How can a binder grip a surface on which greasy side chains are interspersed with polar groups and exposed backbone? Burying the former is favorable, but any polar atom covered along the way loses its water and needs another partner. That was the problem posed by this site on a Bacillales thioredoxin, approached here with a nanobody. All structures and binding effects described below were computed, not measured.

Target sequence: METWTREQWETVMHDSSKALFYLYTPICGTCMVASKMMEVIHAMRKSIPMGKADLNYIEDLAVDYQIESVPCLLIAEDGVIKEKIYAFQSVPHLLEKIG

Starting nanobody: QVQLVESGGGLVQAGDSLRLSCAASGLTFSDYAMGWFRQAPGREREFVASIDTDGSTFYGTDSVKGRFAISRDNAKNTMYLQMNSLKPEDTAVYYCAAERGRYTPGSKLYWGQGTQVTVSS

Here is the predicted structure of the unmutated complex.
Amino acid sequence: METWTREQWETVMHDSSKALFYLYTPICGTCMVASKMMEVIHAMRKSIPMGKADLNYIEDLAVDYQIESVPCLLIAEDGVIKEKIYAFQSVPHLLEKIG
Amino acid sequence: QVQLVESGGGLVQAGDSLRLSCAASGLTFSDYAMGWFRQAPGREREFVASIDTDGSTFYGTDSVKGRFAISRDNAKNTMYLQMNSLKPEDTAVYYCAAERGRYTPGSKLYWGQGTQVTVSS
Repeated sequence: METWTREQWETVMHDSSKALFYLYTPICGTCMVASKMMEVIHAMRKSIPMGKADLNYIEDLAVDYQIESVPCLLIAEDGVIKEKIYAFQSVPHLLEKIG
Repeated sequence: QVQLVESGGGLVQAGDSLRLSCAASGLTFSDYAMGWFRQAPGREREFVASIDTDGSTFYGTDSVKGRFAISRDNAKNTMYLQMNSLKPEDTAVYYCAAERGRYTPGSKLYWGQGTQVTVSS
């Protein structure tokens, strides 16, 4: 899964019908589990553009998007953020949210 | 002012053990998740291990699993990395890192200056 800058994310979000952005921090314990789930989803949904970022290096996005915690999955549809998911739960749960 | 100071590095032989320490000051240690990273010459910094505020532990690669053990002592504001069965491939500068266990906007990732570990065959 590719690492995106804020600019890359915003370009992909506006250019795609659906796009995912996975936000984490390197020491976050729950992010270790979430990262494995995201790699499974990336393999299962190859047509959906997906990227990730270490939130410590894009604090302006965290403020502007009102990110409350990590891990966080942003789901964008048609250039608009449709969901911010903090409770990943399971791969099937995330797939239901993604579509 | 937050400071993280690593110690315990050195030159050892393959098969030896070392215990690294990271002493933290200027923060409420029990509120912070702590981690070890390492960087070998010409390579990117890589995750080694972390320990969350509740004591849960995580390890980066299979090469460290079963050989390294991370721990913390909140009373001493110190995190440790016990490194057993060291290999030449473990040669690197080891960095301590800290971030709040609950992310908030404006949270910061703190780094130590690093301690050299050199494992000769």

Residues are numbered sequentially along each chain, without an antibody numbering scheme. The target offered a loop from Thr25 to Cys28, a helical stretch just beyond it, a helical patch from Leu55 to Val63, and another loop from Ile67 to Val70. In the starting model, binder Ala33, Phe37, Glu99 and Leu109 gathered around target Ile27. Binder Phe47 and Phe58 rested on the adjoining helix, while binder Tyr103 reached the helical patch. Each variant below edited the binder, starting from the best design so far.

The first variant carried Lys108Ala, in CDR3, and was predicted to keep affinity about unchanged. The lysine had only grazed target Asn56, so there was probably little to lose. The variant could not be placed reliably on the target, however, and the edit was not kept.

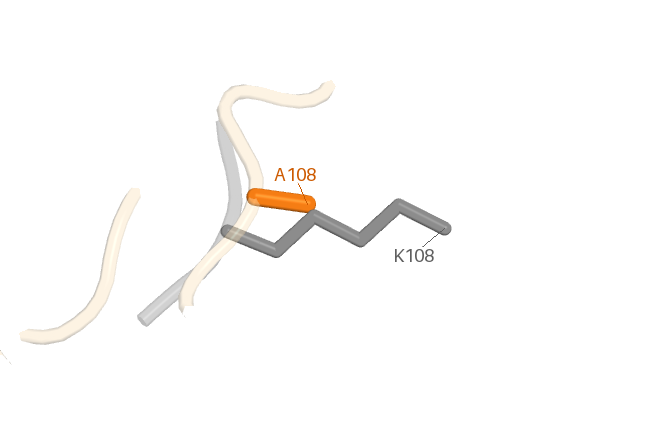
Lys108Ala with no target residue near enough to draw; in the close-ups, old side chains are gray, new ones orange and target residues blue. Dashes in these pictures mark polar contacts in a single prediction; the description keeps to bonds found in a majority of the models.

Incorporating Gly106Val, also in CDR3, was not expected to alter affinity appreciably. Valine reached target Glu59 and Ala62, where glycine had made no lasting contact. Meanwhile, binder Glu99 lost its hydrogen bond to the target Cys28 backbone and binder Tyr103 left target Leu55. Gains and losses may have cancelled, and glycine stayed.

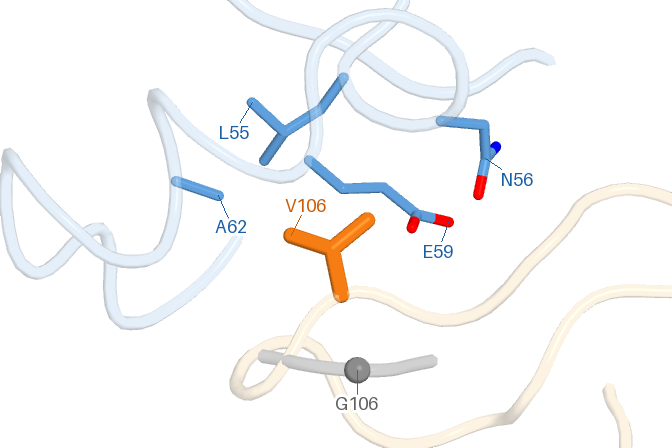
Gly106Val beside target Leu55, Asn56, Glu59 and Ala62.

Introduced into the best design so far, Ser50Tyr + Glu99Phe produced a predicted loss in binding. Ser50, in CDR2, had just brushed target Ile27, whereas Glu99, in CDR3, had hydrogen-bonded to target Thr25, Asn56 and the Cys28 backbone. Phenylalanine cannot supply those bonds, and the new rings may have crowded the site. With no trustworthy pose, neither edit could be singled out, and both were dropped.

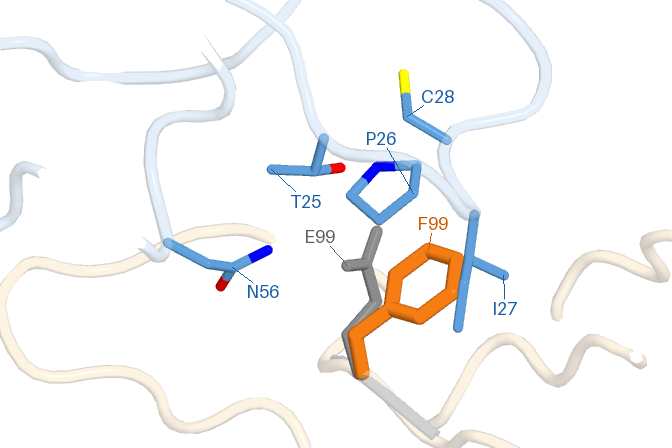
Glu99Phe laid onto the earlier design's pose, with target Thr25 to Cys28 and Asn56.

Against the best design so far, Tyr103Trp likely won on predicted binding. The CDR3 tyrosine had lain against target Leu55, Ala62 and Ser69. Tryptophan kept these and added target Thr25, Ile67, Glu68 and Val70, although binder Leu109 slipped off target Ile27. In this setting, the broader ring seemed to span the space between helix and loop more fully. The edit was carried forward.

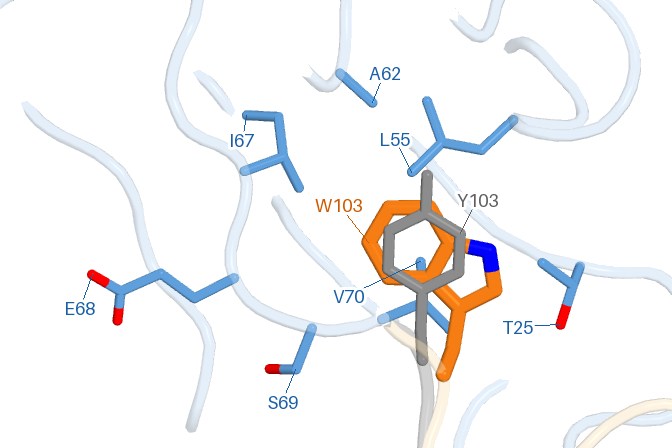
Tyr103Trp among target Thr25, Leu55, Ala62 and Ile67 to Val70.

Under Ala33Trp + Glu99Gln, the modelled interface became much stronger. In CDR1, alanine had touched only target Ile27, while tryptophan also covered Cys28 and Val70. Glutamine kept the hydrogen bond to target Thr25, regained one to Asn56 and gave up the one to the Cys28 backbone. Elsewhere, binder Ser50 bonded to the target Ile27 backbone, binder Pro105 met target Ala62 and Val63, and binder Phe58 left target Met32.

A large ring can shield nonpolar surface, and a neutral amide is cheaper to bury than a carboxylate. Either could have helped, and this variant did not separate them. Both edits were kept.

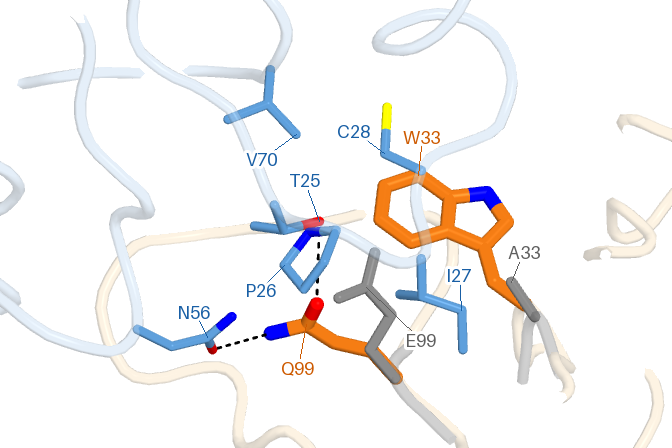
Ala33Trp + Glu99Gln with target Thr25 to Cys28, Asn56 and Val70.

Next came Ser107Gly, in CDR3, which sharply lowered predicted affinity. Serine had only skimmed target Asn56, and glycine skimmed Glu59 instead. More tellingly, binder Trp103 lost its packing on target Ile67, Ser69 and Val70, despite gaining a backbone hydrogen bond with Glu68. Serine may have been steadying the CDR3 loop, and it was retained.

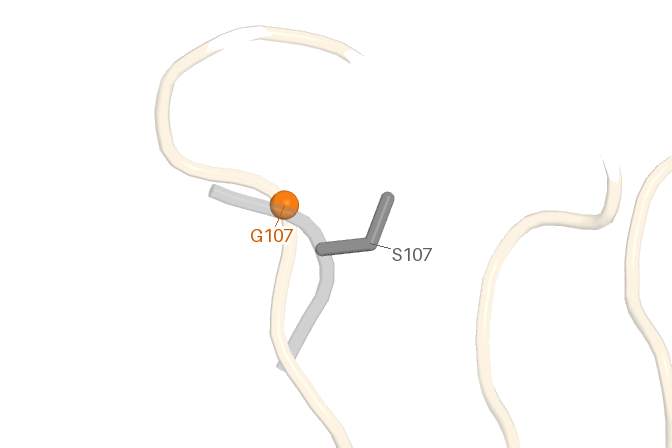
Ser107Gly, with no target residue within drawing range.

Incorporating Phe58Gln, in CDR2, was expected to reduce affinity greatly. The phenylalanine had rested on target Gly29, whose lack of a side chain lets a flat ring approach the helix closely. A flexible, polar glutamine was presumably a poor substitute, though no dependable pose emerged to show this. The edit was discarded.

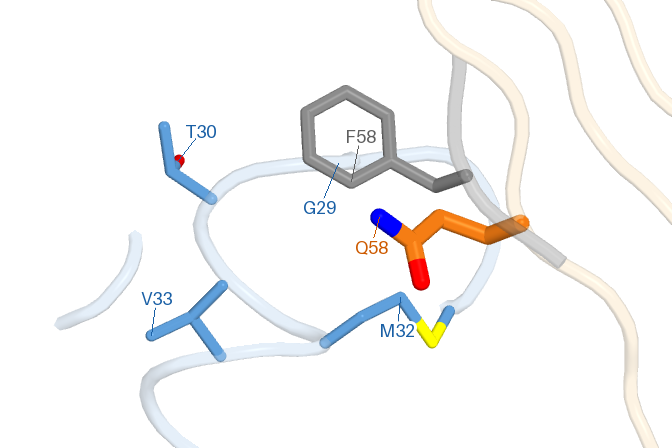
Phe58Gln near target Gly29, Thr30, Met32 and Val33.

Leu109Thr, introduced into CDR3, produced a large computed loss in binding. Leucine had pressed against target Pro26, Ile27 and Asn56, but the shorter, more polar threonine scarcely reached Asn56. Binder Gln99 also lost its bond to target Asn56, and binder Trp103 left target Ile67 and Val70. Uncovering the nonpolar proline and isoleucine was a plausible cost, and leucine stayed.

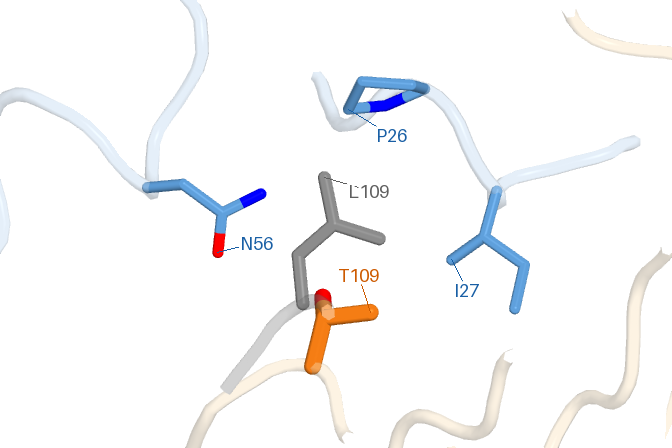
Leu109Thr facing target Pro26, Ile27 and Asn56.

Against the best design so far, Trp33Ile likely lost on predicted binding, and by a wide margin. Isoleucine held target Ile27 but not Cys28 or Val70, and binder Trp103 drew away from target Glu68, Ser69 and Val70. Being hydrophobic was apparently not enough without the reach of the ring. Tryptophan remained.

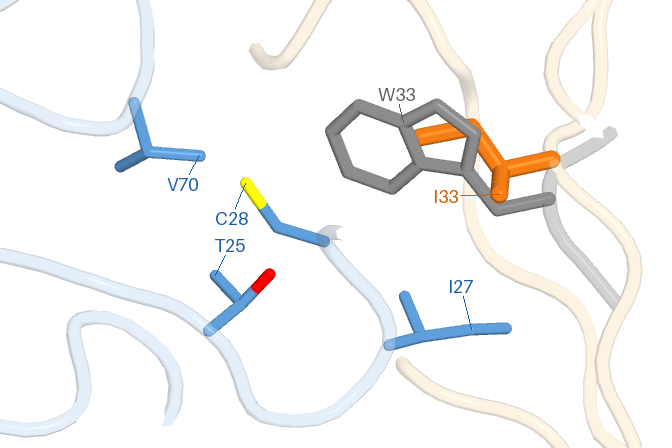
Trp33Ile with target Thr25, Ile27, Cys28 and Val70.

Under Gly101Lys, in CDR3, the interface was predicted to become stronger. Glycine had lacked a steady partner, whereas the lysine made a backbone hydrogen bond to target Ser69. Binder Trp103 traded packing on target Ile67 and Glu68 for Glu59 and Val63, binder Phe58 picked up target Thr30, and binder Gln99 left target Ile27. No salt bridge appeared, so replacing the flexible glycine may have helped through loop shape more than charge. This became the best design so far.

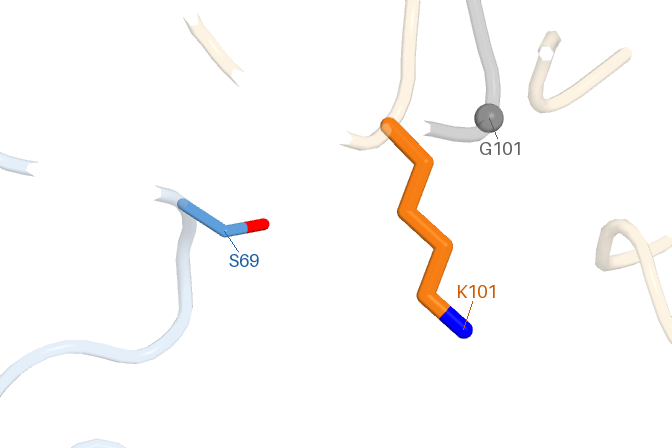
Gly101Lys next to target Ser69.

The following variant, Ser107Ala, lowered predicted affinity and was set aside. Both residues merely brushed target Glu59, so direct contact explained little. However, binder Lys101 lost its bond to target Ser69, binder Trp33 exchanged target Val70 for Gly29, and binder Trp103 shifted. Since glycine had also fared poorly here, the serine hydroxyl may have helped organize the loop.

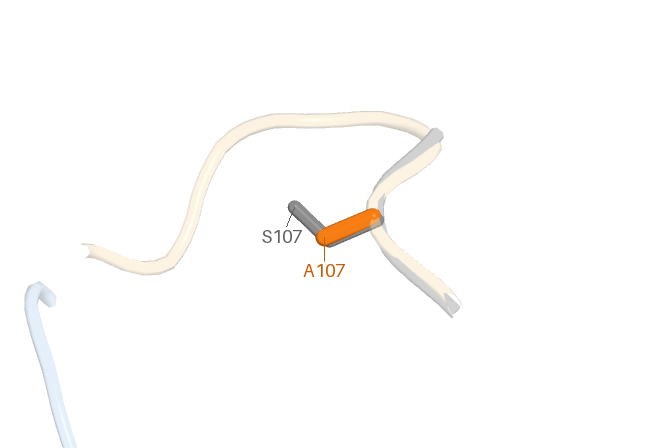
Ser107Ala, with no target residue close enough to show.

Incorporating Trp103Phe left expected affinity about where it was. Phenylalanine kept target Leu55 and the backbone-to-backbone hydrogen bond with Glu68, but leaned toward target Ile67 to Val70 in place of Glu59, Ala62 and Val63. A smaller ring could apparently find an equivalent seat, which suggested that size alone did not explain the earlier advantage over tyrosine. Tryptophan was retained.

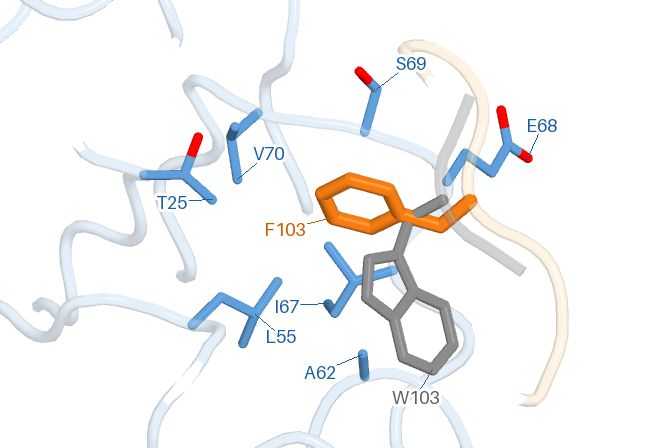
Trp103Phe among target Thr25, Leu55, Ala62 and Ile67 to Val70.

Introduced into the best design so far, Gly35Leu produced a steep loss in predicted binding. This CDR1 glycine had sat at the very edge of target Ile27. Leucine may have filled the space that the target's side chain needed, but the pose was too uncertain to confirm it. The edit was dropped.

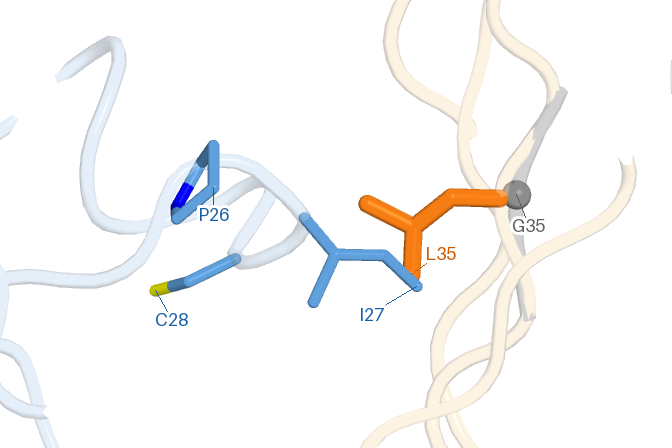
Gly35Leu laid onto the earlier design's pose, with target Pro26, Ile27 and Cys28.

Phe58Leu likely lost heavily on modelled binding against the best design so far. Leucine still touched target Gly29 but swapped Thr30 for Met32. Binder Lys101 lost its bond to target Ser69, although binder Gln99 regained target Ile27. Taken with the glutamine result, this pointed to a preference for a flat aromatic face, and phenylalanine stayed.

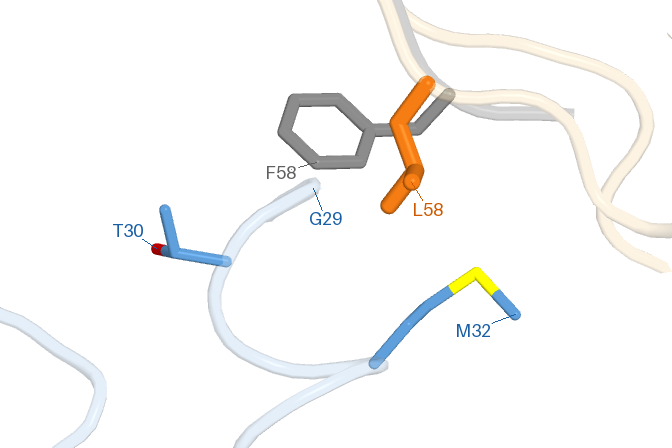
Phe58Leu against target Gly29, Thr30 and Met32.

Under the reversion Trp33Ala, the computed interface became far weaker. Alanine was too short to span target Ile27, Cys28 and Val70, and the variant had no reliable pose. Because Gln99 was still present, this showed that the tryptophan mattered in its own right, while leaving the glutamine's contribution unresolved. The reversion was not adopted.

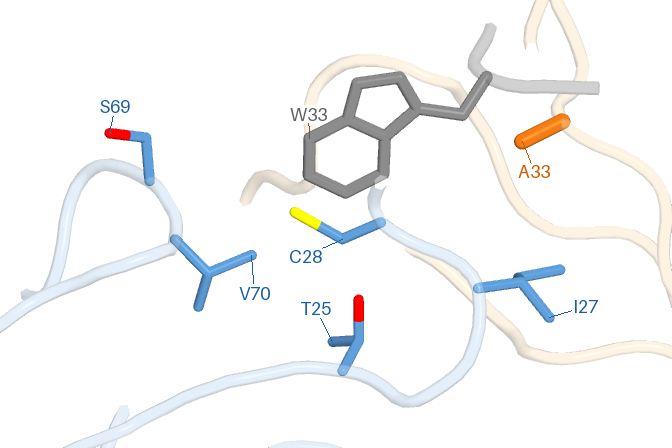
Trp33Ala with target Thr25, Ile27, Cys28, Ser69 and Val70.

Then came Trp33Phe + Ser107Lys, which markedly lowered predicted affinity. Phenylalanine covered target Ile27 and Cys28 but missed Val70, and lysine found no stable partner where serine had grazed target Glu59. Binder Lys101 lost its bond to target Ser69, and binder Leu109 left target Pro26. Both positions had already proved sensitive, so either edit could have been responsible. Neither was kept.

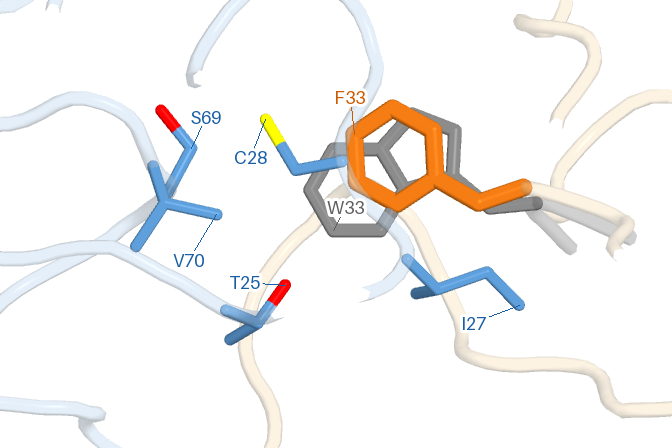
Trp33Phe with target Thr25, Ile27, Cys28, Ser69 and Val70.

Incorporating Pro105Leu + Lys108Arg, both in CDR3, was not predicted to change affinity much. Proline had lain on target Val63 and lysine had grazed target Asn56, yet neither replacement held a contact. Binder Trp103 gained target Thr25 and Asn56, binder Gln99 lost target Thr25, and binder Trp33 traded target Val70 for Gly29. These shifts may have balanced out, and the edits were left behind.

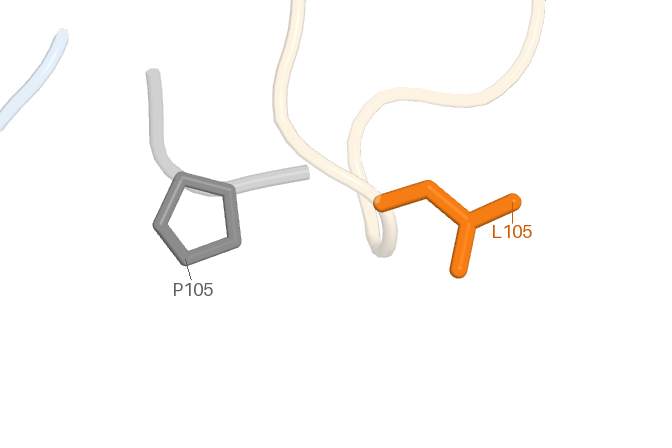
Pro105Leu, with the old binder laid onto the new pose and no target residue near enough to draw.

The best design overall carried Ala33Trp + Glu99Gln + Gly101Lys + Tyr103Trp. It was predicted to bind far better than the starting nanobody, with a confidently modelled interface.

Final nanobody: QVQLVESGGGLVQAGDSLRLSCAASGLTFSDYWMGWFRQAPGREREFVASIDTDGSTFYGTDSVKGRFAISRDNAKNTMYLQMNSLKPEDTAVYYCAAQRKRWTPGSKLYWGQGTQVTVSS

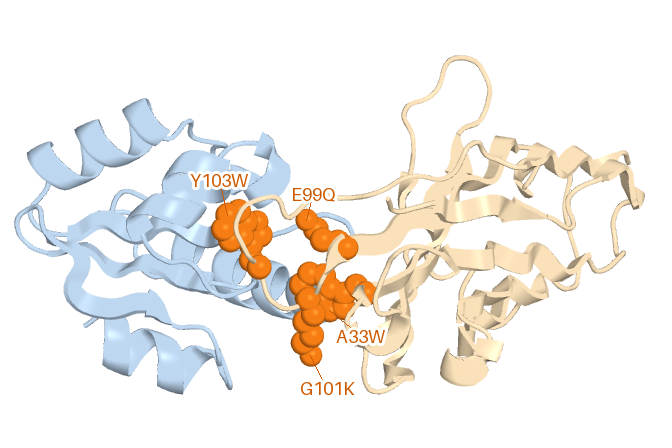
The final complex, with the target pale blue, the binder pale orange and side chains that differ from the start shown as orange spheres.

For this target, the predictions favored a nonpolar enclosure around its Pro26 and Ile27. On the binder, that meant tryptophan at 33, reaching on to target Cys28 and Val70, leucine at 109 and glycine at 35, apparently to leave room. Framework Phe37 and Phe47 also contributed contacts but were never varied. The favored choices beyond this core were phenylalanine at binder 58, over target Gly29, and tryptophan or phenylalanine at binder 103, beside target Leu55.

Polar partners completed the modelled fit: binder Gln99 for target Thr25 and Asn56, binder Ser50 for the target Ile27 backbone, and binder Lys101 for target Ser69. Binder 107 preferred serine despite hardly meeting the target, while 105, 106 and 108 tolerated the edits tried. The predictions argued against shrinking binder 33 or 109, removing the ring at 58, adding bulk at 35, replacing Ser107, or putting aromatic rings at 50 and 99 together.